# Changing a nanobody against a Cephalotus follicularis RVP_2 domain-containing protein

The target was an RVP_2 domain-containing protein from Cephalotus follicularis, possibly just one domain of it.

Target sequence: MRVHGTIGHCQVILLIDSSSTHNFFNNKVVENSGLSPNSEGSFEVAIANGEKLSSSGLYDGVCIMLQGVPMVVDFYLLPLGGYDAVLGAQWLRTLGPILWEFSKLQMSFSTCGSNVVLQGMHRPENRL

Starting nanobody, numbered sequentially along the chain: EVQLVESGGGLVQAGGSLRLSCVASGIISPNSPMAWYRQPPGNERDWVATIAPRGTVYADSVKGRFTVSRDNAKNTLYLQMNSLEPEDTATYYCWDQYLKIWGQGTLVTVSS

Predicted structure:
Amino acid sequence: MRVHGTIGHCQVILLIDSSSTHNFFNNKVVENSGLSPNSEGSFEVAIANGEKLSSSGLYDGVCIMLQGVPMVVDFYLLPLGGYDAVLGAQWLRTLGPILWEFSKLQMSFSTCGSNVVLQGMHRPENRL
Amino acid sequence: EVQLVESGGGLVQAGGSLRLSCVASGIISPNSPMAWYRQPPGNERDWVATIAPRGTVYADSVKGRFTVSRDNAKNTLYLQMNSLEPEDTATYYCWDQYLKIWGQGTLVTVSS
């Protein structure tokens, strides 16, 4: 499910993907937001299907906004196509029970005592 | 057990300033994100600001007027509130993300 959000001051498209073990974002997000890495170097991360890739940086404690809801997540730097960031199991396991309404492309959970509903993008844009 | 204790609330005239403090009674990770929320009378709790290792973010309604800061040596989170408006009247709460704990709140009243 793809959702609109903000990382720093940059408008982004995030993929919510339960088959991804980690959260990732594109180098373009780092450049546009001016973030500095927590650690530089090579980090092995697993993506969906079990494939392992090399990430060049870990960025912990990144502030994001998801449709008016503030979140703080850790990201690994990875080249991505068709979206700017991925929110994987690393983030999803922090949410408690999640309700998916696939007919509406909606995801619901509780955070900080508030009910949150994220609206997915109904149709993919004609972009990679 | 760690507790968060807010202070610095009170009555202030519109256009005035207040500085809120949130002191932790125990060990809090310096990497834990912390936040300010507020609950206007008769309304739900609204997010105000978050401070994390990789930056700060503010609600649009307070951006440019409020500043969140943190002193890890004192285990204290601050909220500097400038150019206060009557709409800023609320109970202000401190939140720690790793411990998932709230403070007791401090009341801010802005009179016109």
């Amino acid at each position: 499910m793809r959702v609109h959000g903000t990382i720093g001051h940059c408008q982004v498209i995030l993929l919510i993907d339960s088959s991804s073990t980690h959260n990732f974002f594109n180098n373009k997000v780092v450049e546009n937001s001016g973030l500095s890495p927590n650690s530089e170097g090579s980090f092995e991360v697993a993506i969906a299907n079990g494939e392992k890739l090399s990430s060049s940086g870990l960025y912990d404690g990144v502030c994001i906004m998801l449709q008016g809801v503030p979140m703080v997540v850790d990201f690994y730097l990875l080249p991505l196509g068709g979206y700017d960031a991925v929110l994987g199991a690393q983030w999803l396991r922090t949410l408690g029970p999640i309700l998916w309404e696939f007919s509406k492309l909606q995801m619901s959970f509780s955070t900080c005592g508030s009910n949150v509903v994220l609206q997915g993008m109904h149709r993919p844009e004609n972009r990679l | 057990e760690v507790q968060l204790v807010e202070s610095g609330g009170g009555l202030v005239q519109a256009g005035g300033s207040l500085r809120l403090s949130c002191v932790a009674s125990g060990i809090i990770s310096p990497n834990s994100p912390m936040a300010w929320y507020r609950q206007p009378p008769g309304n739900e709790r609204d997010w105000v600001a978050t401070i994390a290792p990789r930056g700060t973010v503010y609600a649009d309604s307070v951006k440019g007027r409020f500043t969140v800061s943190r002193d890890n040596a004192k285990n204290t989170l601050y909220l500097q509130m400038n150019s206060l408006e009557p709409e800023d009247t609320a109970t202000y709460y401190c939140w720690d993300q790793y411990l998932k704990i709230w403070g007791q709140g401090t009341l801010v009243t802005v009179s016109s």

Every structure and outcome here came from computational prediction, and none was measured at the bench.

## The CDR2 loop

Think of the first change, the binder's proline 53 to serine, as neutral for predicted binding. Pro53 had rested against the target's Gly61, whereas serine only grazed Gly61 and Asp60. Next door, the binder's Arg54 picked up contacts with target Leu35, Tyr59 and Asp60 but drew away from Asn38. The proline ring seemed dispensable, though serine offered no net gain, and the starting design remained the current lead.

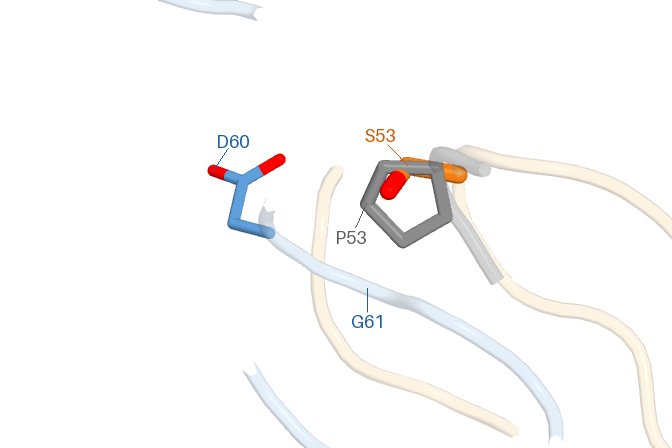
Proline 53 to serine near target Asp60 and Gly61, with the old side chain in gray, the new one in orange and target residues in blue. Throughout, dashed lines are the polar contacts of just the one model drawn; some don't hold up in repeat predictions, and the text doesn't count them.

Changing the binder's alanine 52 to tryptophan sharply weakened predicted binding. Alanine's methyl group had sat against target Gly61 and Val72, and with tryptophan there was no reliable model of the complex. The likely explanation was too little room for a large ring system.

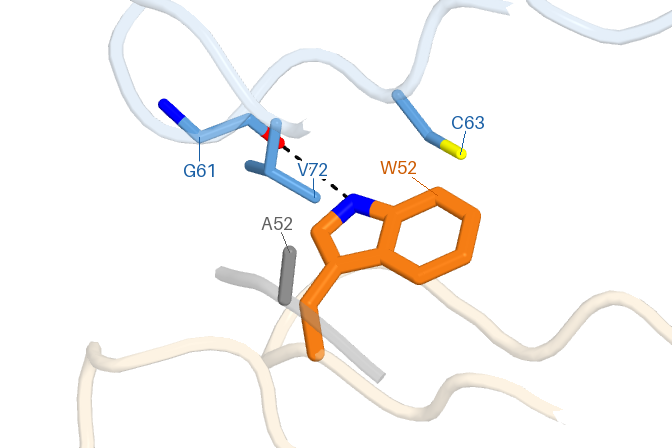
Alanine 52 to tryptophan, with target Gly61, Cys63 and Val72.

Swapping alanine 52 to leucine left the nanobody a much weaker predicted binder. This variant could not be placed on the target with confidence either. Leucine is nonpolar like alanine and smaller than tryptophan, so even moderate bulk appeared too much beside target Gly61 and Val72.

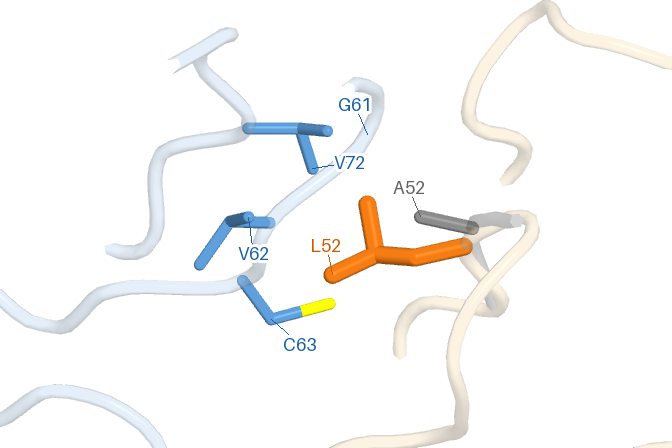
Alanine 52 to leucine, laid onto the earlier design's pose, with target Gly61, Val62, Cys63 and Val72.

When it came to the binder's arginine 54 to threonine, predicted binding got far worse. Arg54 had formed a salt bridge with target Asp60, hydrogen bonded to Asn38 and the Ser36 backbone, and lain against Asn38, Gly61 and Val62. Its own backbone also bonded to that of Gly61. Threonine gave no trustworthy binding mode, perhaps because a side chain branched so close to the backbone suited neither the loop nor this polar network.

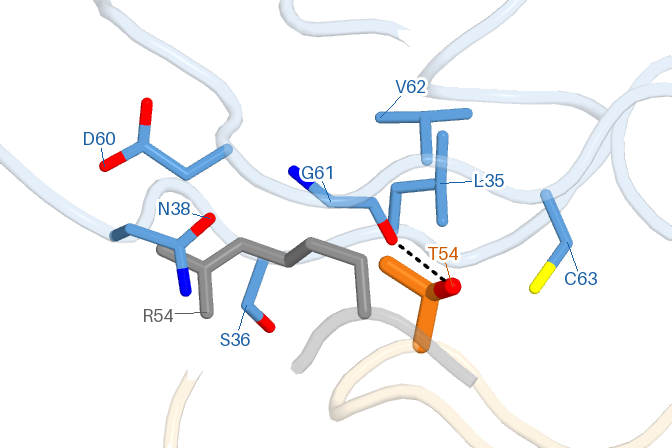
Arginine 54 to threonine, with target Leu35, Ser36, Asn38 and Asp60 through Cys63.

The binder's glycine 55 to aspartate was best thought of as neutral for predicted binding. Glycine had skimmed target Gly61 and Cys63, and aspartate skimmed only Cys63. The binder's Pro53 lost touch with Gly61, while Arg54 gained Tyr59 but gave up its Asn38 packing and its backbone bond to Gly61. The loop seemed to absorb the change, and the current lead stayed as it was.

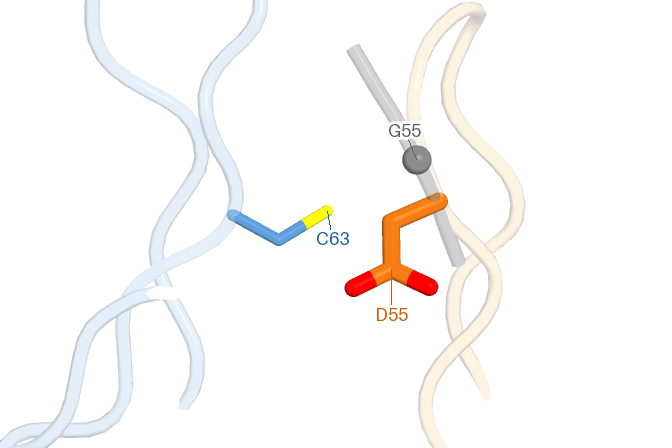
Glycine 55 to aspartate, beside target Cys63.

Changing the binder's valine 57 to threonine weakened predicted binding. Val57 had nestled against target Cys63 and Met65, while the variant's position on the target was uncertain. Threonine has nearly valine's shape, with a hydroxyl replacing a methyl, so added polarity against those greasy, sulfur-containing side chains was the probable cost.

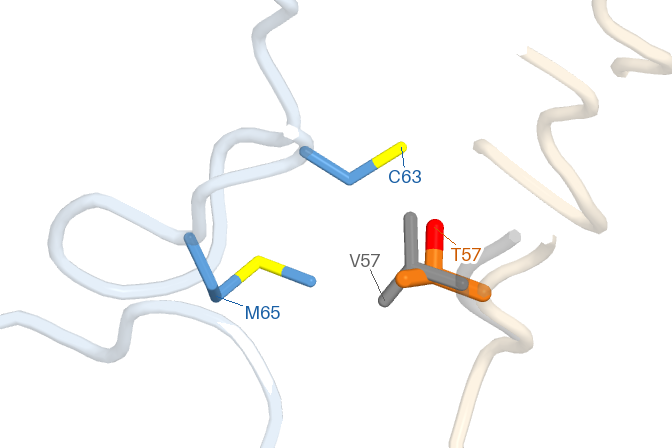
Valine 57 to threonine, with target Cys63 and Met65.

Swapping the binder's proline 53 to arginine made the nanobody a stronger predicted binder. In place of proline's contact with target Gly61, arginine formed a salt bridge with Asp60, and neighboring Arg54 also settled against Asp60. Since serine had made no difference here, the gain probably came from a long, positive side chain reaching that carboxylate. This variant became the current lead.

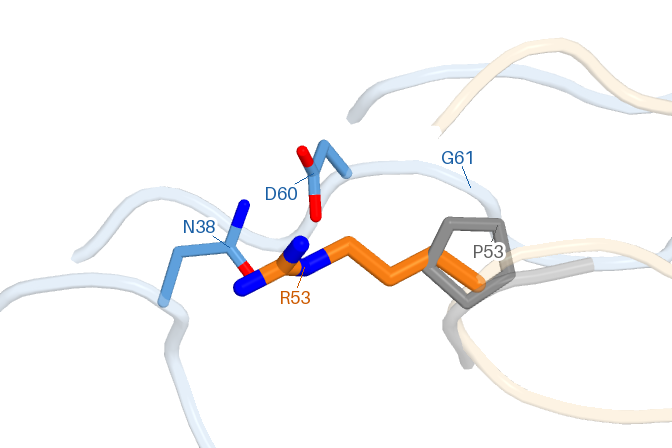
Proline 53 to arginine, with target Asn38, Asp60 and Gly61.

## CDR1 and the middle of CDR2

As for the binder's proline 33 to tryptophan, in CDR1, predicted binding stayed about where it was. Both residues leaned on target Val72, and the much larger ring found no additional partner. There was apparently room for it but no reward, so Pro33 stayed.

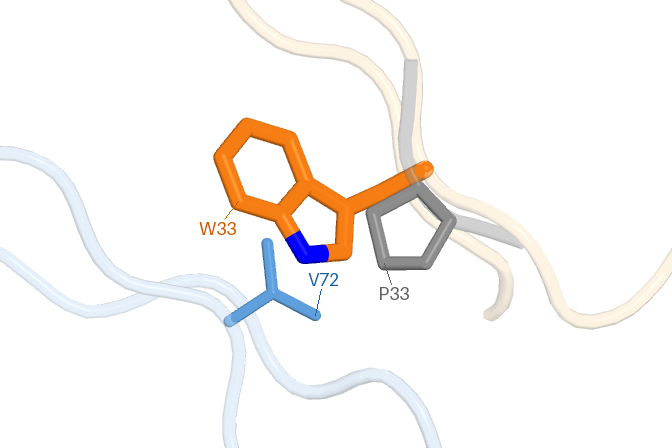
Proline 33 to tryptophan, beside target Val72.

Glycine 55 to aspartate, now tried with the binder's Arg53 in place, amounted to a predicted downgrade. Aspartate pressed on target Cys63, which glycine had only brushed, and a backbone hydrogen bond appeared between binder Arg45 and target Ser114. However, the binder's Arg54 lost its packing and salt bridge with Asp60, along with its backbone bond to Gly61. The extra negative charge or a shifted loop may have disturbed the hold on Asp60. A change tolerated in one background was costly in another.

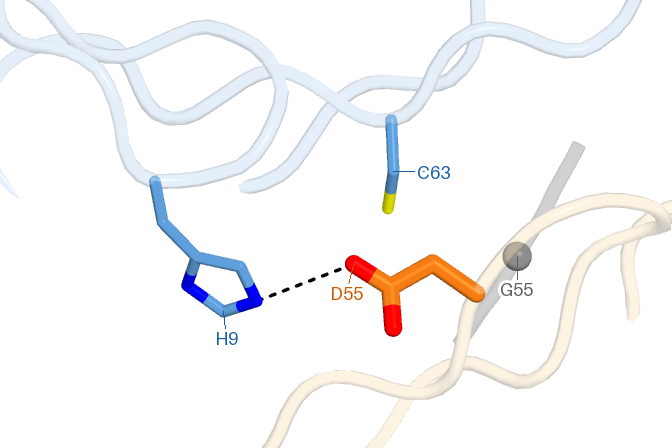
Glycine 55 to aspartate in the Arg53 design, with target His9 and Cys63.

Changing the binder's proline 33 to tyrosine weakened predicted binding. Tyrosine still met target Val72, but the binder's framework residue Trp102 came away from target Cys112. Size alone could not account for this, since tryptophan had been tolerated. A small shift in how the whole nanobody sat was one possibility.

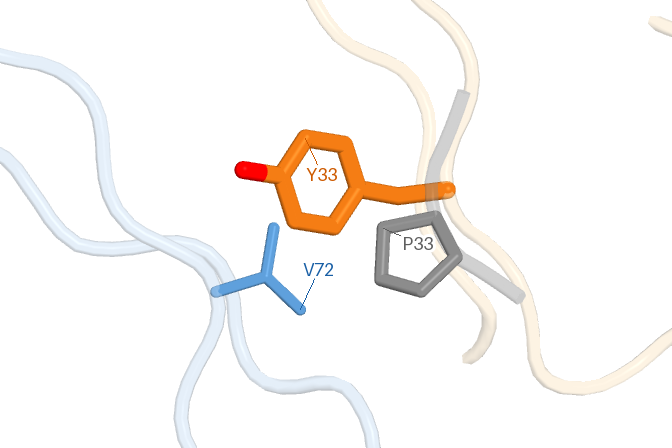
Proline 33 to tyrosine, beside target Val72.

Swapping the binder's arginine 54 to asparagine produced a stronger predicted binder. Asparagine gave up the salt bridge with target Asp60, the hydrogen bond to Asn38 and the packing against Tyr59, Asp60 and Gly61. It kept the contacts with Leu35 and Val62, the hydrogen bonds to the Ser36 and Asp60 backbones, and the backbone pairing with Gly61. In CDR3, the binder's Gln97 regained a hydrogen bond to the target's Val72 backbone that the starting design had made.

With Arg53 available to pair with Asp60, a compact amide that satisfied the target's backbone was apparently enough. Asparagine also fits tight turns more readily than threonine, although threonine was tried only before Arg53 arrived. The current lead now carried Arg53 and Asn54.

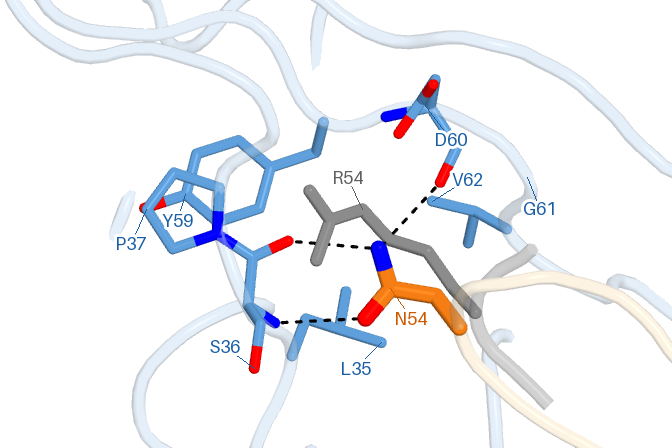
Arginine 54 to asparagine, with target Leu35 through Pro37 and Tyr59 through Val62.

When it came to the binder's glycine 55 to proline, predicted binding got much worse. Proline only brushed target Cys63, losing glycine's faint touch on Gly61. New backbone hydrogen bonds joined binder Arg53 to target Gly61 and binder Asn54 to target Cys63, so the contacts did not explain the drop. The rigid ring may have forced the loop into a less favorable shape.

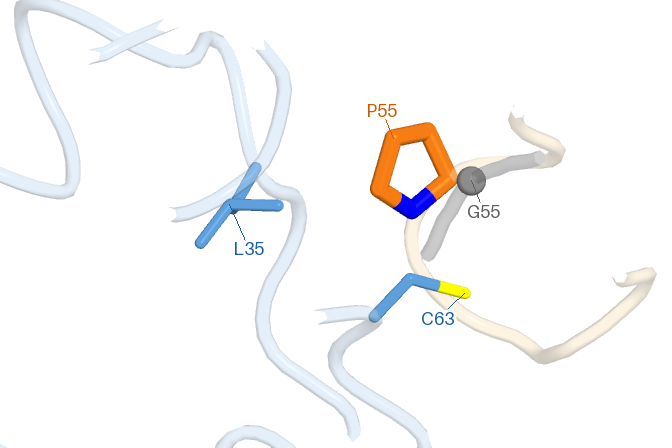
Glycine 55 to proline, with target Leu35 and Cys63.

Glycine 55 to leucine counted as a major predicted downgrade. Where the binder's glycine had passed lightly over target Gly61 and Cys63, leucine left no dependable complex to inspect. Crowding, or the loss of glycine's backbone freedom, was a plausible cause.

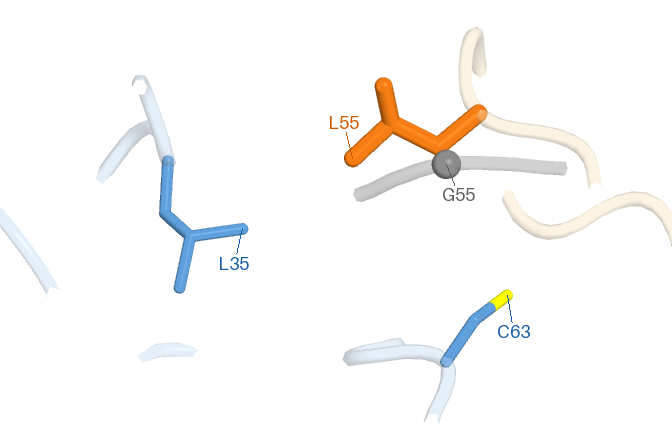
Glycine 55 to leucine, laid onto the earlier design's pose, with target Leu35 and Cys63.

Changing glycine 55 to lysine greatly weakened predicted binding, again without a credible docking arrangement. Acidic, basic, nonpolar and cyclic replacements had all failed to improve on the binder's glycine, which suggested that loop geometry mattered more here than side-chain chemistry.

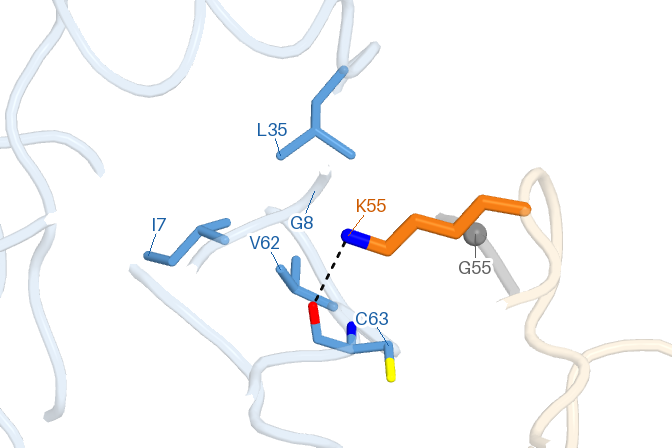
Glycine 55 to lysine, with target Ile7, Gly8, Leu35, Val62 and Cys63.

Swapping the binder's proline 33 to histidine left a weaker predicted binder. The contact with target Val72 survived, but binder Tyr37 and Trp95 both lost target Cys112, and Gln97 lost its bond to the Val72 backbone. As with tyrosine, the losses appeared away from the changed residue, hinting that position 33 influenced how the framework and CDR3 met the target.

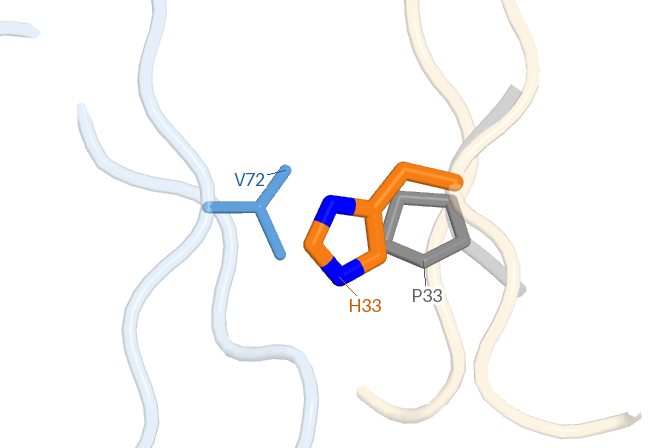
Proline 33 to histidine, beside target Val72.

With the binder's alanine 52 to glycine, predicted binding got far worse. Alanine's snug fit against target Gly61 and Val72 dwindled to glancing contacts with those residues and Cys63, and a new backbone bond from binder Arg53 to Gly61 did not compensate. Taken with leucine and tryptophan, this pointed to a space that needed filling but held only about a methyl group.

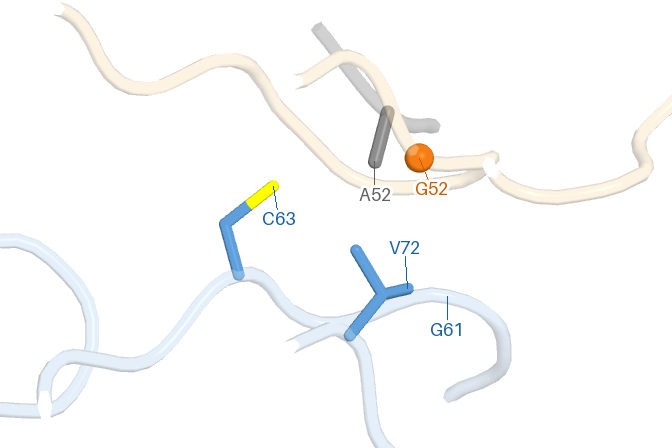
Alanine 52 to glycine, with target Gly61, Cys63 and Val72.

## The target's Cys63 strand and the binder's CDR3

Think of the binder's valine 57 to methionine as a predicted upgrade. Valine had touched target Cys63 and Met65. Methionine kept Cys63 and traded Met65 for Ile64 and Pro70. Its longer, flexible, nonpolar side chain probably covered this hydrophobic surface better, a reading consistent with the loss seen for polar threonine. Met57 joined Arg53 and Asn54 in the current lead.

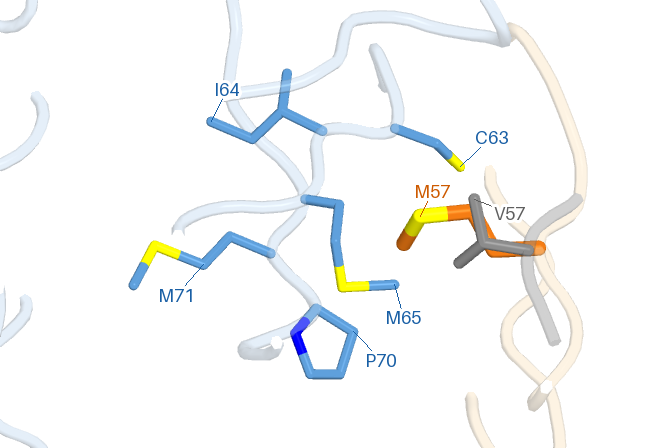
Valine 57 to methionine, with target Cys63, Ile64, Met65, Pro70 and Met71.

Changing the binder's lysine 100 to serine left predicted binding essentially unchanged. This CDR3 lysine had only fleeting contact with target Thr94, and serine had no consistent partner at all. The position seemed peripheral, and Lys100 was retained.

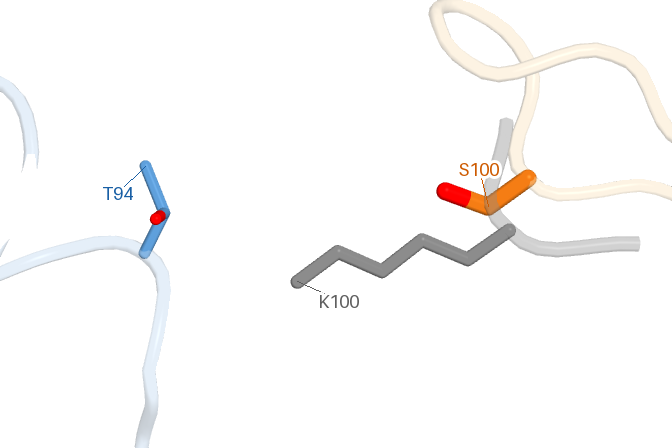
Lysine 100 to serine, near target Thr94.

## The whole interface

The best design overall combined proline 53 to arginine, arginine 54 to asparagine and valine 57 to methionine. It was predicted to bind far better than the starting nanobody, and its interface was modelled with confidence.

Final sequence: EVQLVESGGGLVQAGGSLRLSCVASGIISPNSPMAWYRQPPGNERDWVATIARNGTMYADSVKGRFTVSRDNAKNTLYLQMNSLEPEDTATYYCWDQYLKIWGQGTLVTVSS

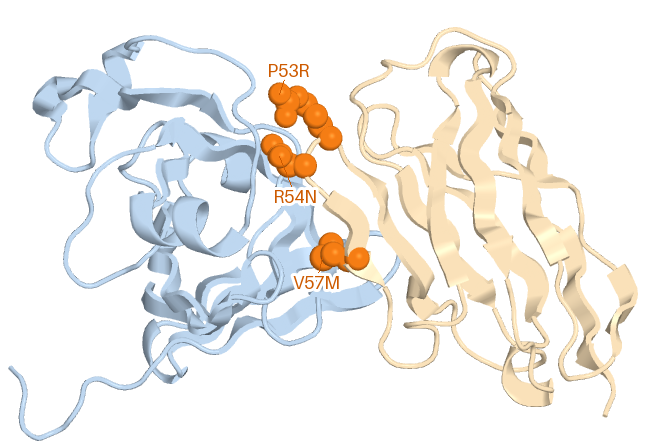
The final complex, with the target in pale blue, the binder in pale orange and the side chains that differ from the start as orange spheres.

The predictions favored a CDR2 fitted closely to the target's stretch from Asp60 to Ile64. At binder position 53 they favored a long, positive side chain: Arg53 ended up forming a salt bridge with target Asp60, lying against Asn38 and hydrogen bonding to the Ser36 and Pro37 backbones. Beside it, position 54 did best with a compact amide that bonded to the target's backbone, and position 57 with a flexible hydrophobe over target Cys63, Ile64 and Pro70. Position 52 called for alanine's methyl and position 55 for glycine.

Outside CDR2, binder Pro33 and Gln97 held target Val72, Trp47 covered Met65 and Pro70, and the aromatic Tyr37, Trp95 and Trp102 gathered at Cys112. Of these only Pro33 was varied, so the case for the others rested on modelled contacts alone.

The predictions argued against growing or shrinking Ala52, replacing Gly55, putting threonine at 54 or 57, and putting tyrosine or histidine at 33.